Sequence edits to a minibinder modelled against a flatworm dihydropteridine reductase

The target was dihydropteridine reductase from Platyhelminthes.

Target sequence: MELTWKQSVWSSSIASAIATKHLASGGLLVLSGAESALNGTPNMLGYGMAKAAVHHLTKSLAMKGSGLPNSCDVTAILPIILDTPMNRKWMPNADRSTWTPLEFVAQLFHKWIDNSDRPTSGSLIKLVTKDGQTECISV

Starting binder sequence: RDYTVIIVFFDRETDEIKVASGSAESAEEAREIVEAFFSGEDVPDDFRVRSIDQVPDGRNFIVALNPDPFF

Structure prediction before any mutation:
Amino acid sequence: MELTWKQSVWSSSIASAIATKHLASGGLLVLSGAESALNGTPNMLGYGMAKAAVHHLTKSLAMKGSGLPNSCDVTAILPIILDTPMNRKWMPNADRSTWTPLEFVAQLFHKWIDNSDRPTSGSLIKLVTKDGQTECISV
Amino acid sequence: RDYTVIIVFFDRETDEIKVASGSAESAEEAREIVEAFFSGEDVPDDFRVRSIDQVPDGRNFIVALNPDPFF
């Protein structure tokens, strides 16, 4: 049984509500999607549904009339797998050469906060890592 | 100087959606706060869970996190 709806959809909906009410001019909302949910996820039906809902929300918030202030941007990161303590605990023997480093994500957010290379609002940004090098690919 | 960092996350220990917020004086400091939160370590004590009603206005950076094994 997958309990990902609360983890992904509720958290994203609450973040969106906070953003529509409190996000000031030039502000940025970042939501957490998943690369896998760009396609079907037959082994993870609930996870795929929840992350696809986050992708839809991201696109919707960028549209006129959503309630998000016009001067603000929204984007989602779509990692395949992040190099987190939890993922290391769950998969201690995995080859981590394809895991996206958290330092990369933090540096990416640094640029976006400063409105440097910030994605078009509503964009879904895949994070693809090979041999420790990560690409950002807009969908 | 006017960055408010707001993180909305699922707390696995309590099964609750929580909001953590803190102030940053620069984009660099905001990055450091987010990076510390992602790692689960070195989060400042004053960067704590707050009620949604207590979130201040400002130039905000809001991240919805899902500490799921596949993100």

All structures and binding effects described here were predicted by computation, and none was measured experimentally.

In round 1, the binder variant carrying Gly58→Ile and Pro69→Ser, modelled with the target, was seemingly a weaker binder than the parent sequence. Both sites lay in loops, where Gly58 had grazed target His22, Leu23 and Ala24, and the Pro69 backbone had hydrogen-bonded to target Asn87. The variant could not be placed reliably. Glycine permits unusual backbone angles and proline restricts them, so either edit may have reshaped its loop.

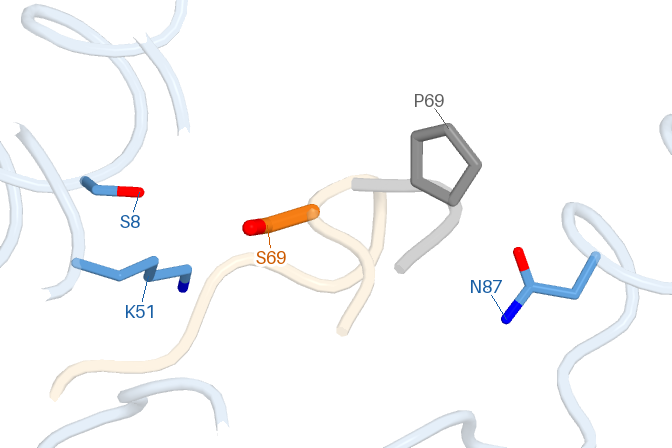
Pro69→Ser laid onto the parent pose near target Ser8, Lys51 and Asn87, with the old side chain gray, the new one orange and target residues blue. Dashes in these pictures mark polar contacts in a single prediction; the text follows the consensus of the predictions, so the two can differ.

With Ala64→Tyr and Asp68→Leu in place in round 2, predicted engagement of the target was worse than with the parent sequence, and no dependable pose emerged. Ala64, in the binder's third strand, had formed backbone hydrogen bonds to target Val30 and Ser32, while loop residue Asp68 had only brushed target Gln7. A tyrosine ring may not have fitted beside the paired strands, although the edits were not separated.

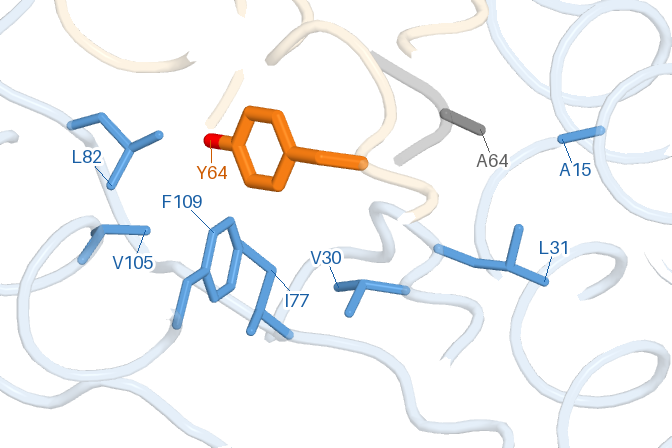
Ala64→Tyr laid onto the parent pose among target Val30, Leu31, Leu82 and Phe109.

Round 3 combined Asp15→Pro with Phe70→Glu, which tended to worsen predicted binding and left the complex poorly defined. Asp15, in the second strand, had lain at the fringe of target Lys6. Phe70, in the terminal loop, had rested against target Met44 and Tyr47 and hydrogen-bonded to the latter through its backbone. Proline could have disrupted the strand, and glutamate was probably ill suited to that nonpolar patch.

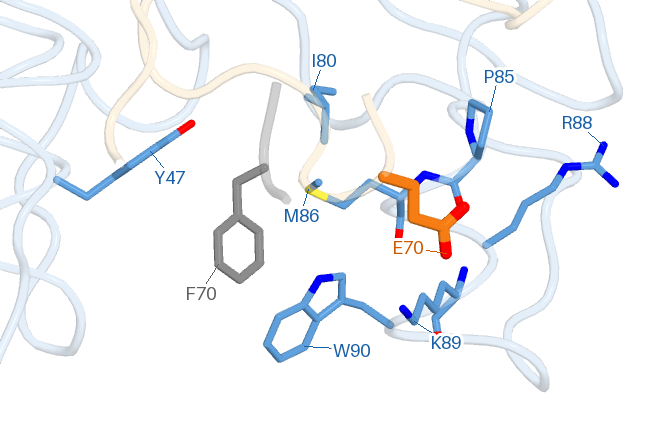
Phe70→Glu laid onto the parent pose near target Tyr47, Ile80, Met86 and Trp90.

Predicted binding after Phe70→Ala, in round 4, was worse than that of the parent sequence, again without a trustworthy pose. This lone edit suggested that the ring's packing against target Met44 and Tyr47 mattered, since a methyl group could cover little of that surface.

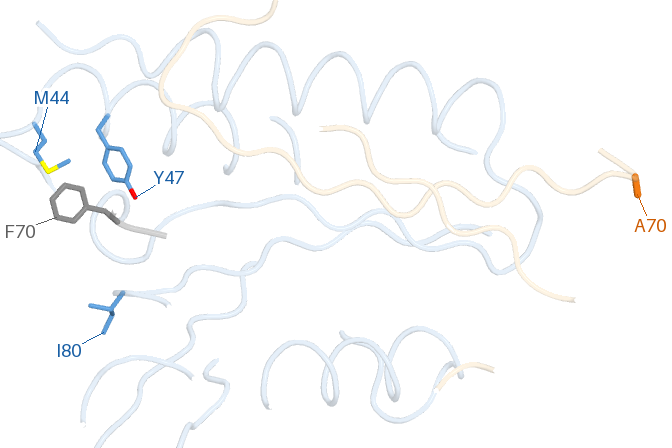
Phe70→Ala laid onto the parent pose beside target Met44, Tyr47 and Ile80.

The round 5 variant, Ile6→Asp with Phe61→Arg, appeared to be a weaker binder in the model, and its position was uncertain. Ile6, in the first strand, had just reached target Ile18, whereas Phe61, in the third, had nestled among target Leu28, Val30, Phe109 and Ile113. Both edits brought charge to hydrophobic surfaces, where shedding water would probably have been costly.

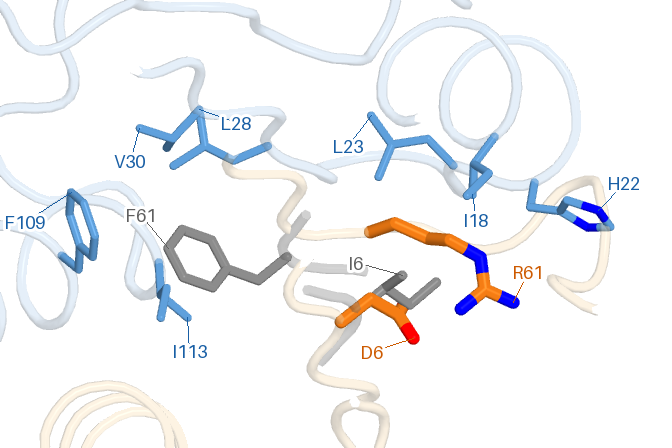
Phe61→Arg and Ile6→Asp laid onto the parent pose near target Ile18, Leu28, Val30, Phe109 and Ile113.

With Asn66→Asp in round 6, the target was predicted to be engaged about as well as by the parent sequence. This loop residue kept its contact with target Gln7 and gained hydrogen bonds to the backbone and side chain of target Ser8. The cost of desolvating a carboxylate may have offset those bonds, and the edit was not retained.

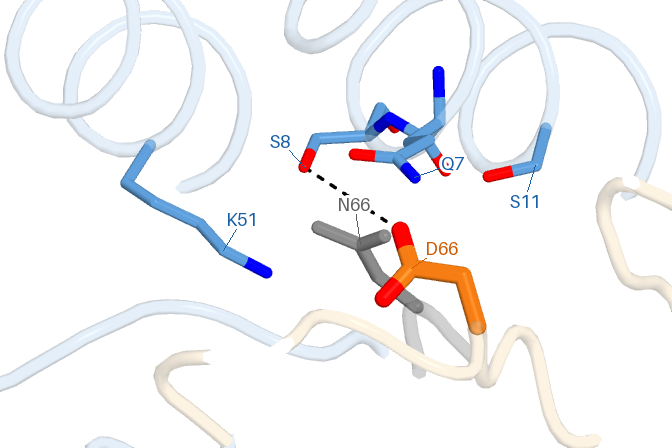
Asn66→Asp beside target Gln7, Ser8, Ser11 and Lys51.

Round 7 tested Ile62→Leu, which worsened predicted binding and gave no reliable placement. Ile62 had paired its backbone with target Leu28 and Val30 while its side chain contacted target Ala15, Ile18, Ala19, Leu23 and Leu29. Leucine has the same size but lacks the β-branch that favors strands, so shape, and not hydrophobicity alone, probably mattered here.

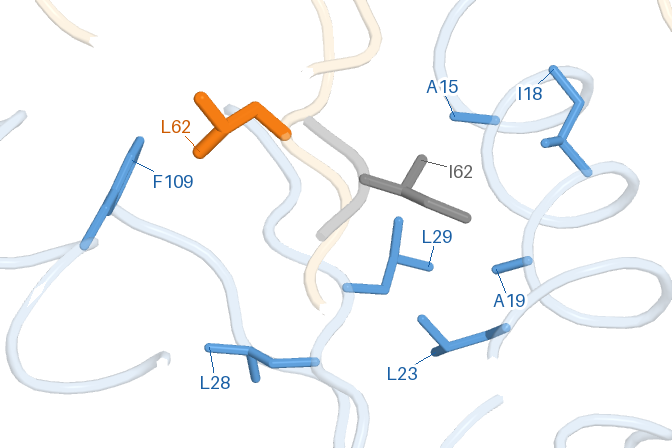
Ile62→Leu among target Ala15, Ile18, Ala19, Leu23 and Leu29.

After Phe38→Val and Phe61→Gly in round 8, computed binding fell below that of the parent sequence, and the pose was unresolved. Phe38, on the binder's helix, had covered target Leu102 and Phe109, and Phe61 had also reached Phe109. Removing both rings probably left this hydrophobic region underfilled, though their separate contributions remained unknown.

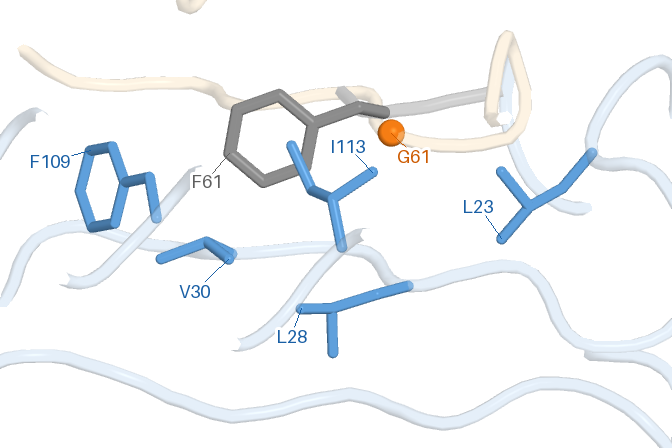
Phe61→Gly near target Leu28, Val30, Phe109 and Ile113.

The Ile17→Lys and Pro69→Leu variant of round 9 was seemingly a weaker binder when modelled, with no convincing arrangement on the target. Ile17, in the second strand, had lain against target Trp10, Ser11 and Ile14, a largely nonpolar helix face that may have disfavored lysine. Replacing Pro69 could also have loosened the loop that hydrogen-bonded to target Asn87.

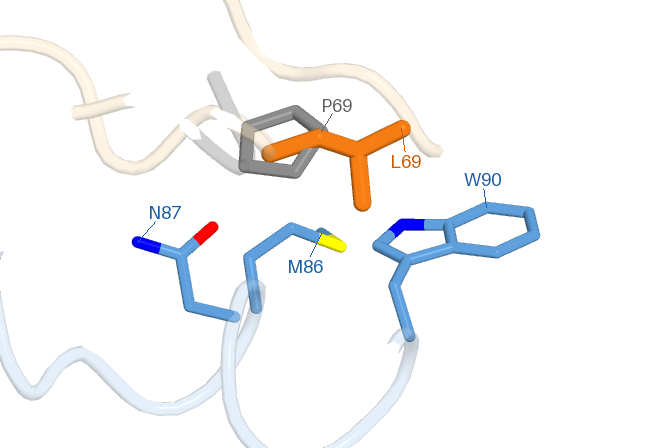
Pro69→Leu beside target Met86, Asn87 and Trp90.

With Arg59→Ile in round 10, predicted engagement was far better than with the parent sequence. Arg59, in the loop before the third strand, had only skimmed target Ala24. Ile59 packed against target His22 and Leu23 and formed backbone hydrogen bonds with His22 and Ala24, suggesting that a compact hydrophobic side chain seated the loop at the end of the target helix. Elsewhere, binder Asp68 gained a salt bridge to target Lys51, while binder Ile17 left target Trp10 and binder Phe70 lost its hydrogen bond to target Tyr47. This variant became the parent sequence.

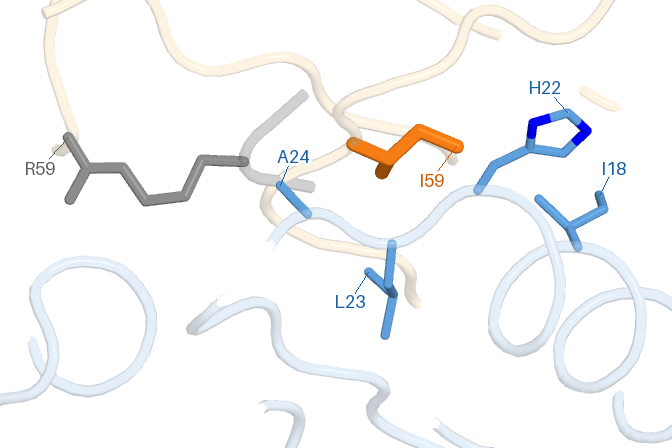
Arg59→Ile beside target Ile18, His22, Leu23 and Ala24, with the old binder laid onto the new pose.

Round 11 introduced Asp57→Ile, which made predicted binding far worse. In the same loop, Asp57 had hydrogen-bonded to target His22, whereas isoleucine merely leaned against it. The salt bridge between binder Asp68 and target Lys51 also disappeared. Nonpolar contact apparently could not replace a polar partner for the histidine.

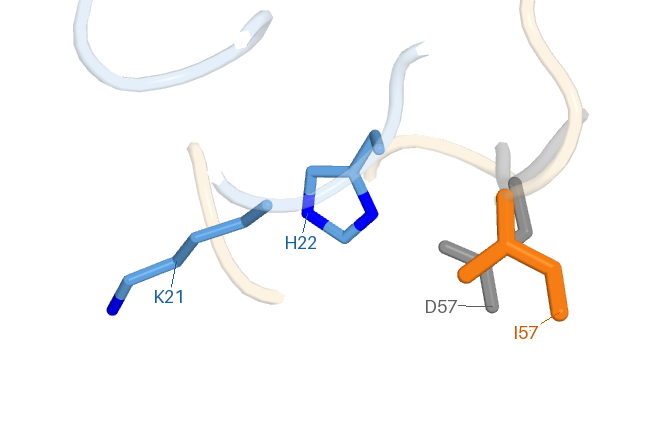
Asp57→Ile beside target Lys21 and His22.

Predicted binding after Ile17→Leu, in round 12, was far worse than that of the parent sequence. Leucine preserved the contacts with target Ser11 and Ile14 and added target Trp10, while binder Asp15 exchanged its backbone hydrogen bond to target Lys6 for a salt bridge. These contacts did not explain so large a loss, although the strand may have needed a β-branched residue.

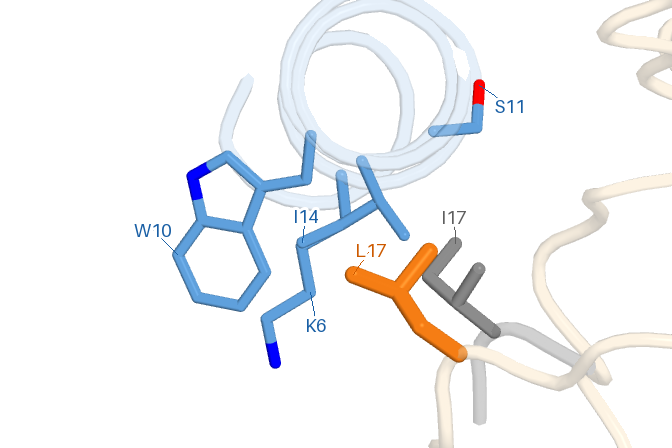
Ile17→Leu near target Lys6, Trp10, Ser11 and Ile14.

The round 13 variant, Ile6→Leu with Phe71→Val, was seemingly a stronger binder in the model. Leu6 packed against target Ile18, where Ile6 had held no stable contact. At the C-terminus, Phe71 had touched target Ser32, Ile77, Pro79 and Leu82, whereas Val71 met target Met44, which binder Phe70 relinquished. The salt bridge from binder Asp68 to target Lys51 was lost, suggesting that it was dispensable. Better coverage of Ile18 may have helped, but neither edit was tested alone. Both were carried forward.

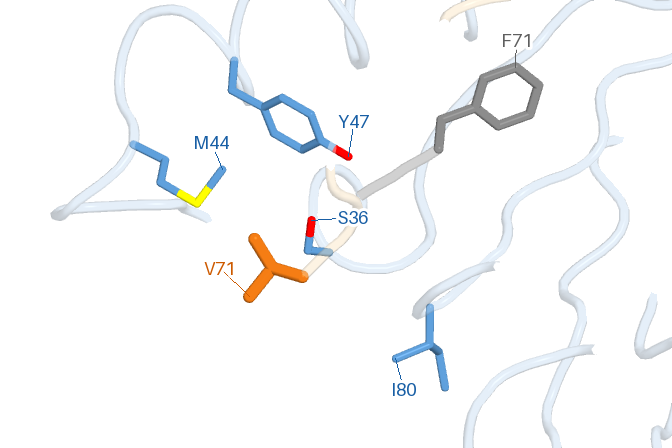
Phe71→Val near target Ser36, Met44, Tyr47 and Ile80, with the old binder laid onto the new pose.

With Ser39→Lys in round 14, the target was predicted to be engaged better than by the parent sequence. Ser39, on the binder's helix, had scarcely reached target Pro85 and Leu102. Lysine lay along target Leu102 and Glu103 and formed a salt bridge with the latter, so its length and charge probably both suited the site. Among other shifts, binder Ala27 reached target Ile113, binder Phe70 regained target Met44, and binder Val71 moved to target Pro79. The edit joined the parent sequence.

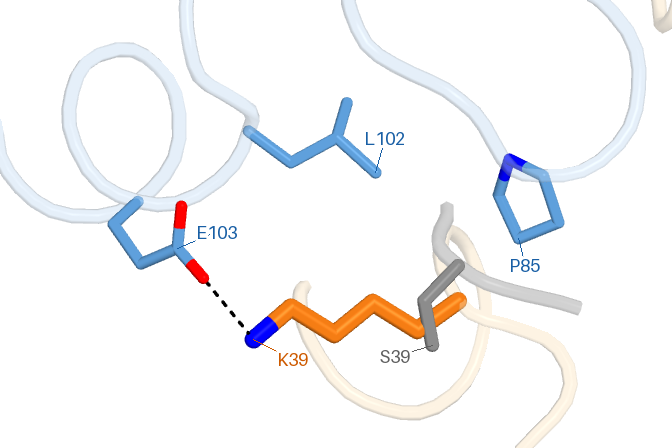
Ser39→Lys beside target Pro85, Leu102 and Glu103.

Round 15 paired Lys39→Ala with Val63→Leu, which tended to weaken predicted binding. Alanine gave up the salt bridge to target Glu103 and nearly all contact with target Leu102, while Leu63, in the third strand, touched target Val30 and Phe109 as valine had. Given the preceding round, removal of the lysine was a plausible cause, but a cost from Leu63 could not be excluded.

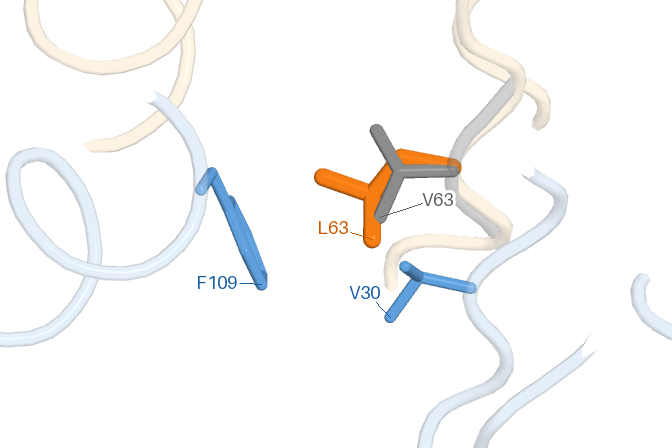
Val63→Leu against target Val30 and Phe109.

After Phe10→Tyr and Ala30→Leu in round 16, modelled binding was poorer than that of the parent sequence. Tyr10, in the first strand, kept the contacts with target Leu3, Lys6 and Gln7. On the helix, Ala30 had been marginally near target Ile113, and leucine pressed against both it and target His110, while binder Ala27 lost Ile113. The extra bulk may have displaced the helix, although the tyrosine hydroxyl could also have contributed.

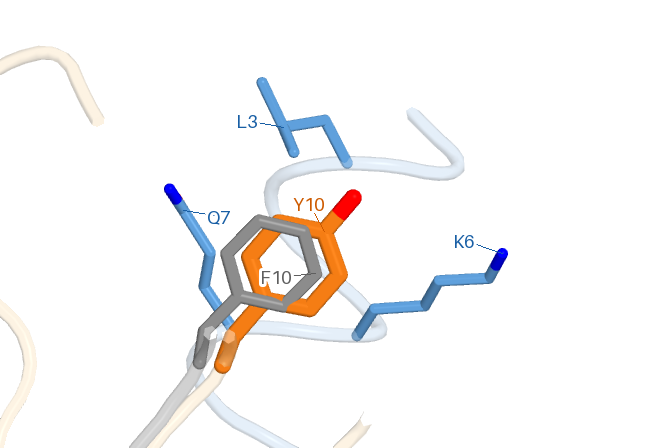
Phe10→Tyr beside target Leu3, Lys6 and Gln7.

The round 17 variant, with Arg31→Tyr and Glu35→Asp on the helix, was seemingly a weaker binder when modelled. Tyr31 retained arginine's contacts with target Ala106 and His110 and added target Gln107. Asp35 still touched Ala106 but withdrew from target Glu103, removing both a packing contact and a close approach of like charges. These changes offered no clear explanation for the decline.

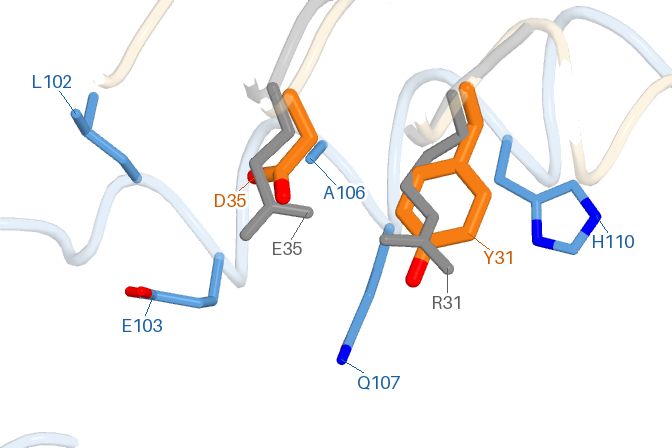
Arg31→Tyr and Glu35→Asp facing target Glu103, Ala106, Gln107 and His110.

With Ala30→Leu and Pro69→Ala in round 18, predicted engagement was worse than with the parent sequence. Leu30 now contacted target Phe109 and His110, and binder Ala27 again lost target Ile113. Ala69 kept proline's contact with target Trp90 and added a backbone hydrogen bond to target Asn87. The resemblance to round 16 cast suspicion on Leu30, but a less rigid terminal loop was also possible.

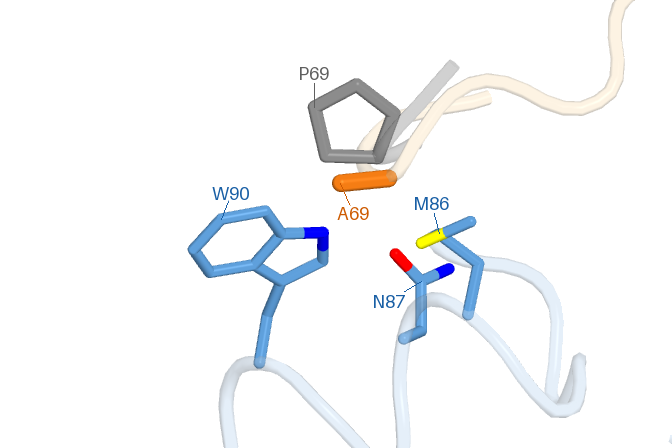
Pro69→Ala beside target Met86, Asn87 and Trp90.

Round 19 examined Val34→Ile, which left predicted binding essentially unchanged. Both residues packed from the helix against target Phe109, and binder Arg31 gained a contact with target Gln107. The site apparently tolerated an extra carbon without benefiting from it, and valine was kept.

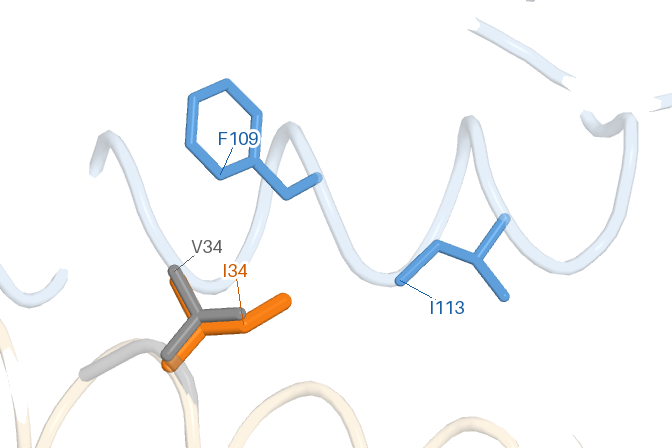
Val34→Ile near target Phe109 and Ile113.

The best design overall was that of round 14, which carried Ile6→Leu, Ser39→Lys, Arg59→Ile and Phe71→Val. It was predicted to bind far better than the starting design, through a confidently modelled interface.

Final binder sequence: RDYTVLIVFFDRETDEIKVASGSAESAEEAREIVEAFFKGEDVPDDFRVRSIDQVPDGINFIVALNPDPFV

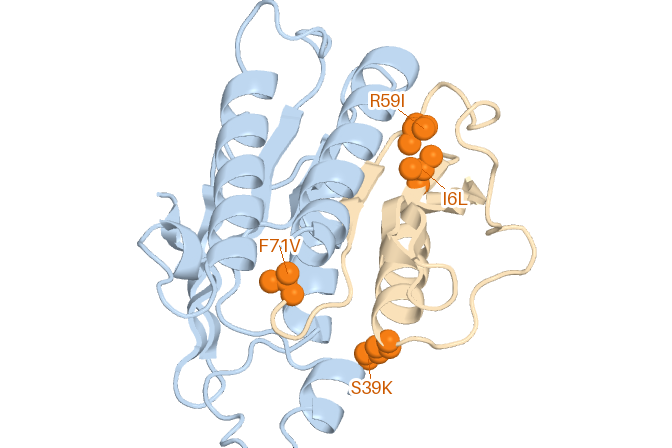
The final complex, with the target pale blue, the binder pale orange and side chains differing from the start shown as orange spheres.

Taken together, the predictions favored a binder strand paired with target Leu28 and Val30, with aromatic Phe61 facing target Phe109 and Ile113, β-branched Ile62 against the helix bearing target Ile18, and probably a small residue at binder position 64. That target helix also appeared to suit hydrophobic side chains at binder position 6 and, specifically, isoleucine at position 17. Around target His22, the models preferred hydrogen-bonding Asp57 alongside hydrophobic Ile59 in the binder loop. They also favored binder Lys39 opposite target Glu103 and binder Phe70 against target Met44 and Tyr47.

The predictions argued against isoleucine-to-leucine swaps at binder positions 17 and 62 and against removing Asp57 or the Phe70 ring. Less certainly, because the evidence came from paired edits, they disfavored charge on the hydrophobic patches, removal of Phe38 or Phe61, added bulk at binder positions 30 and 64, and replacement of Pro69. Additional contacts alone did not reliably improve predicted binding.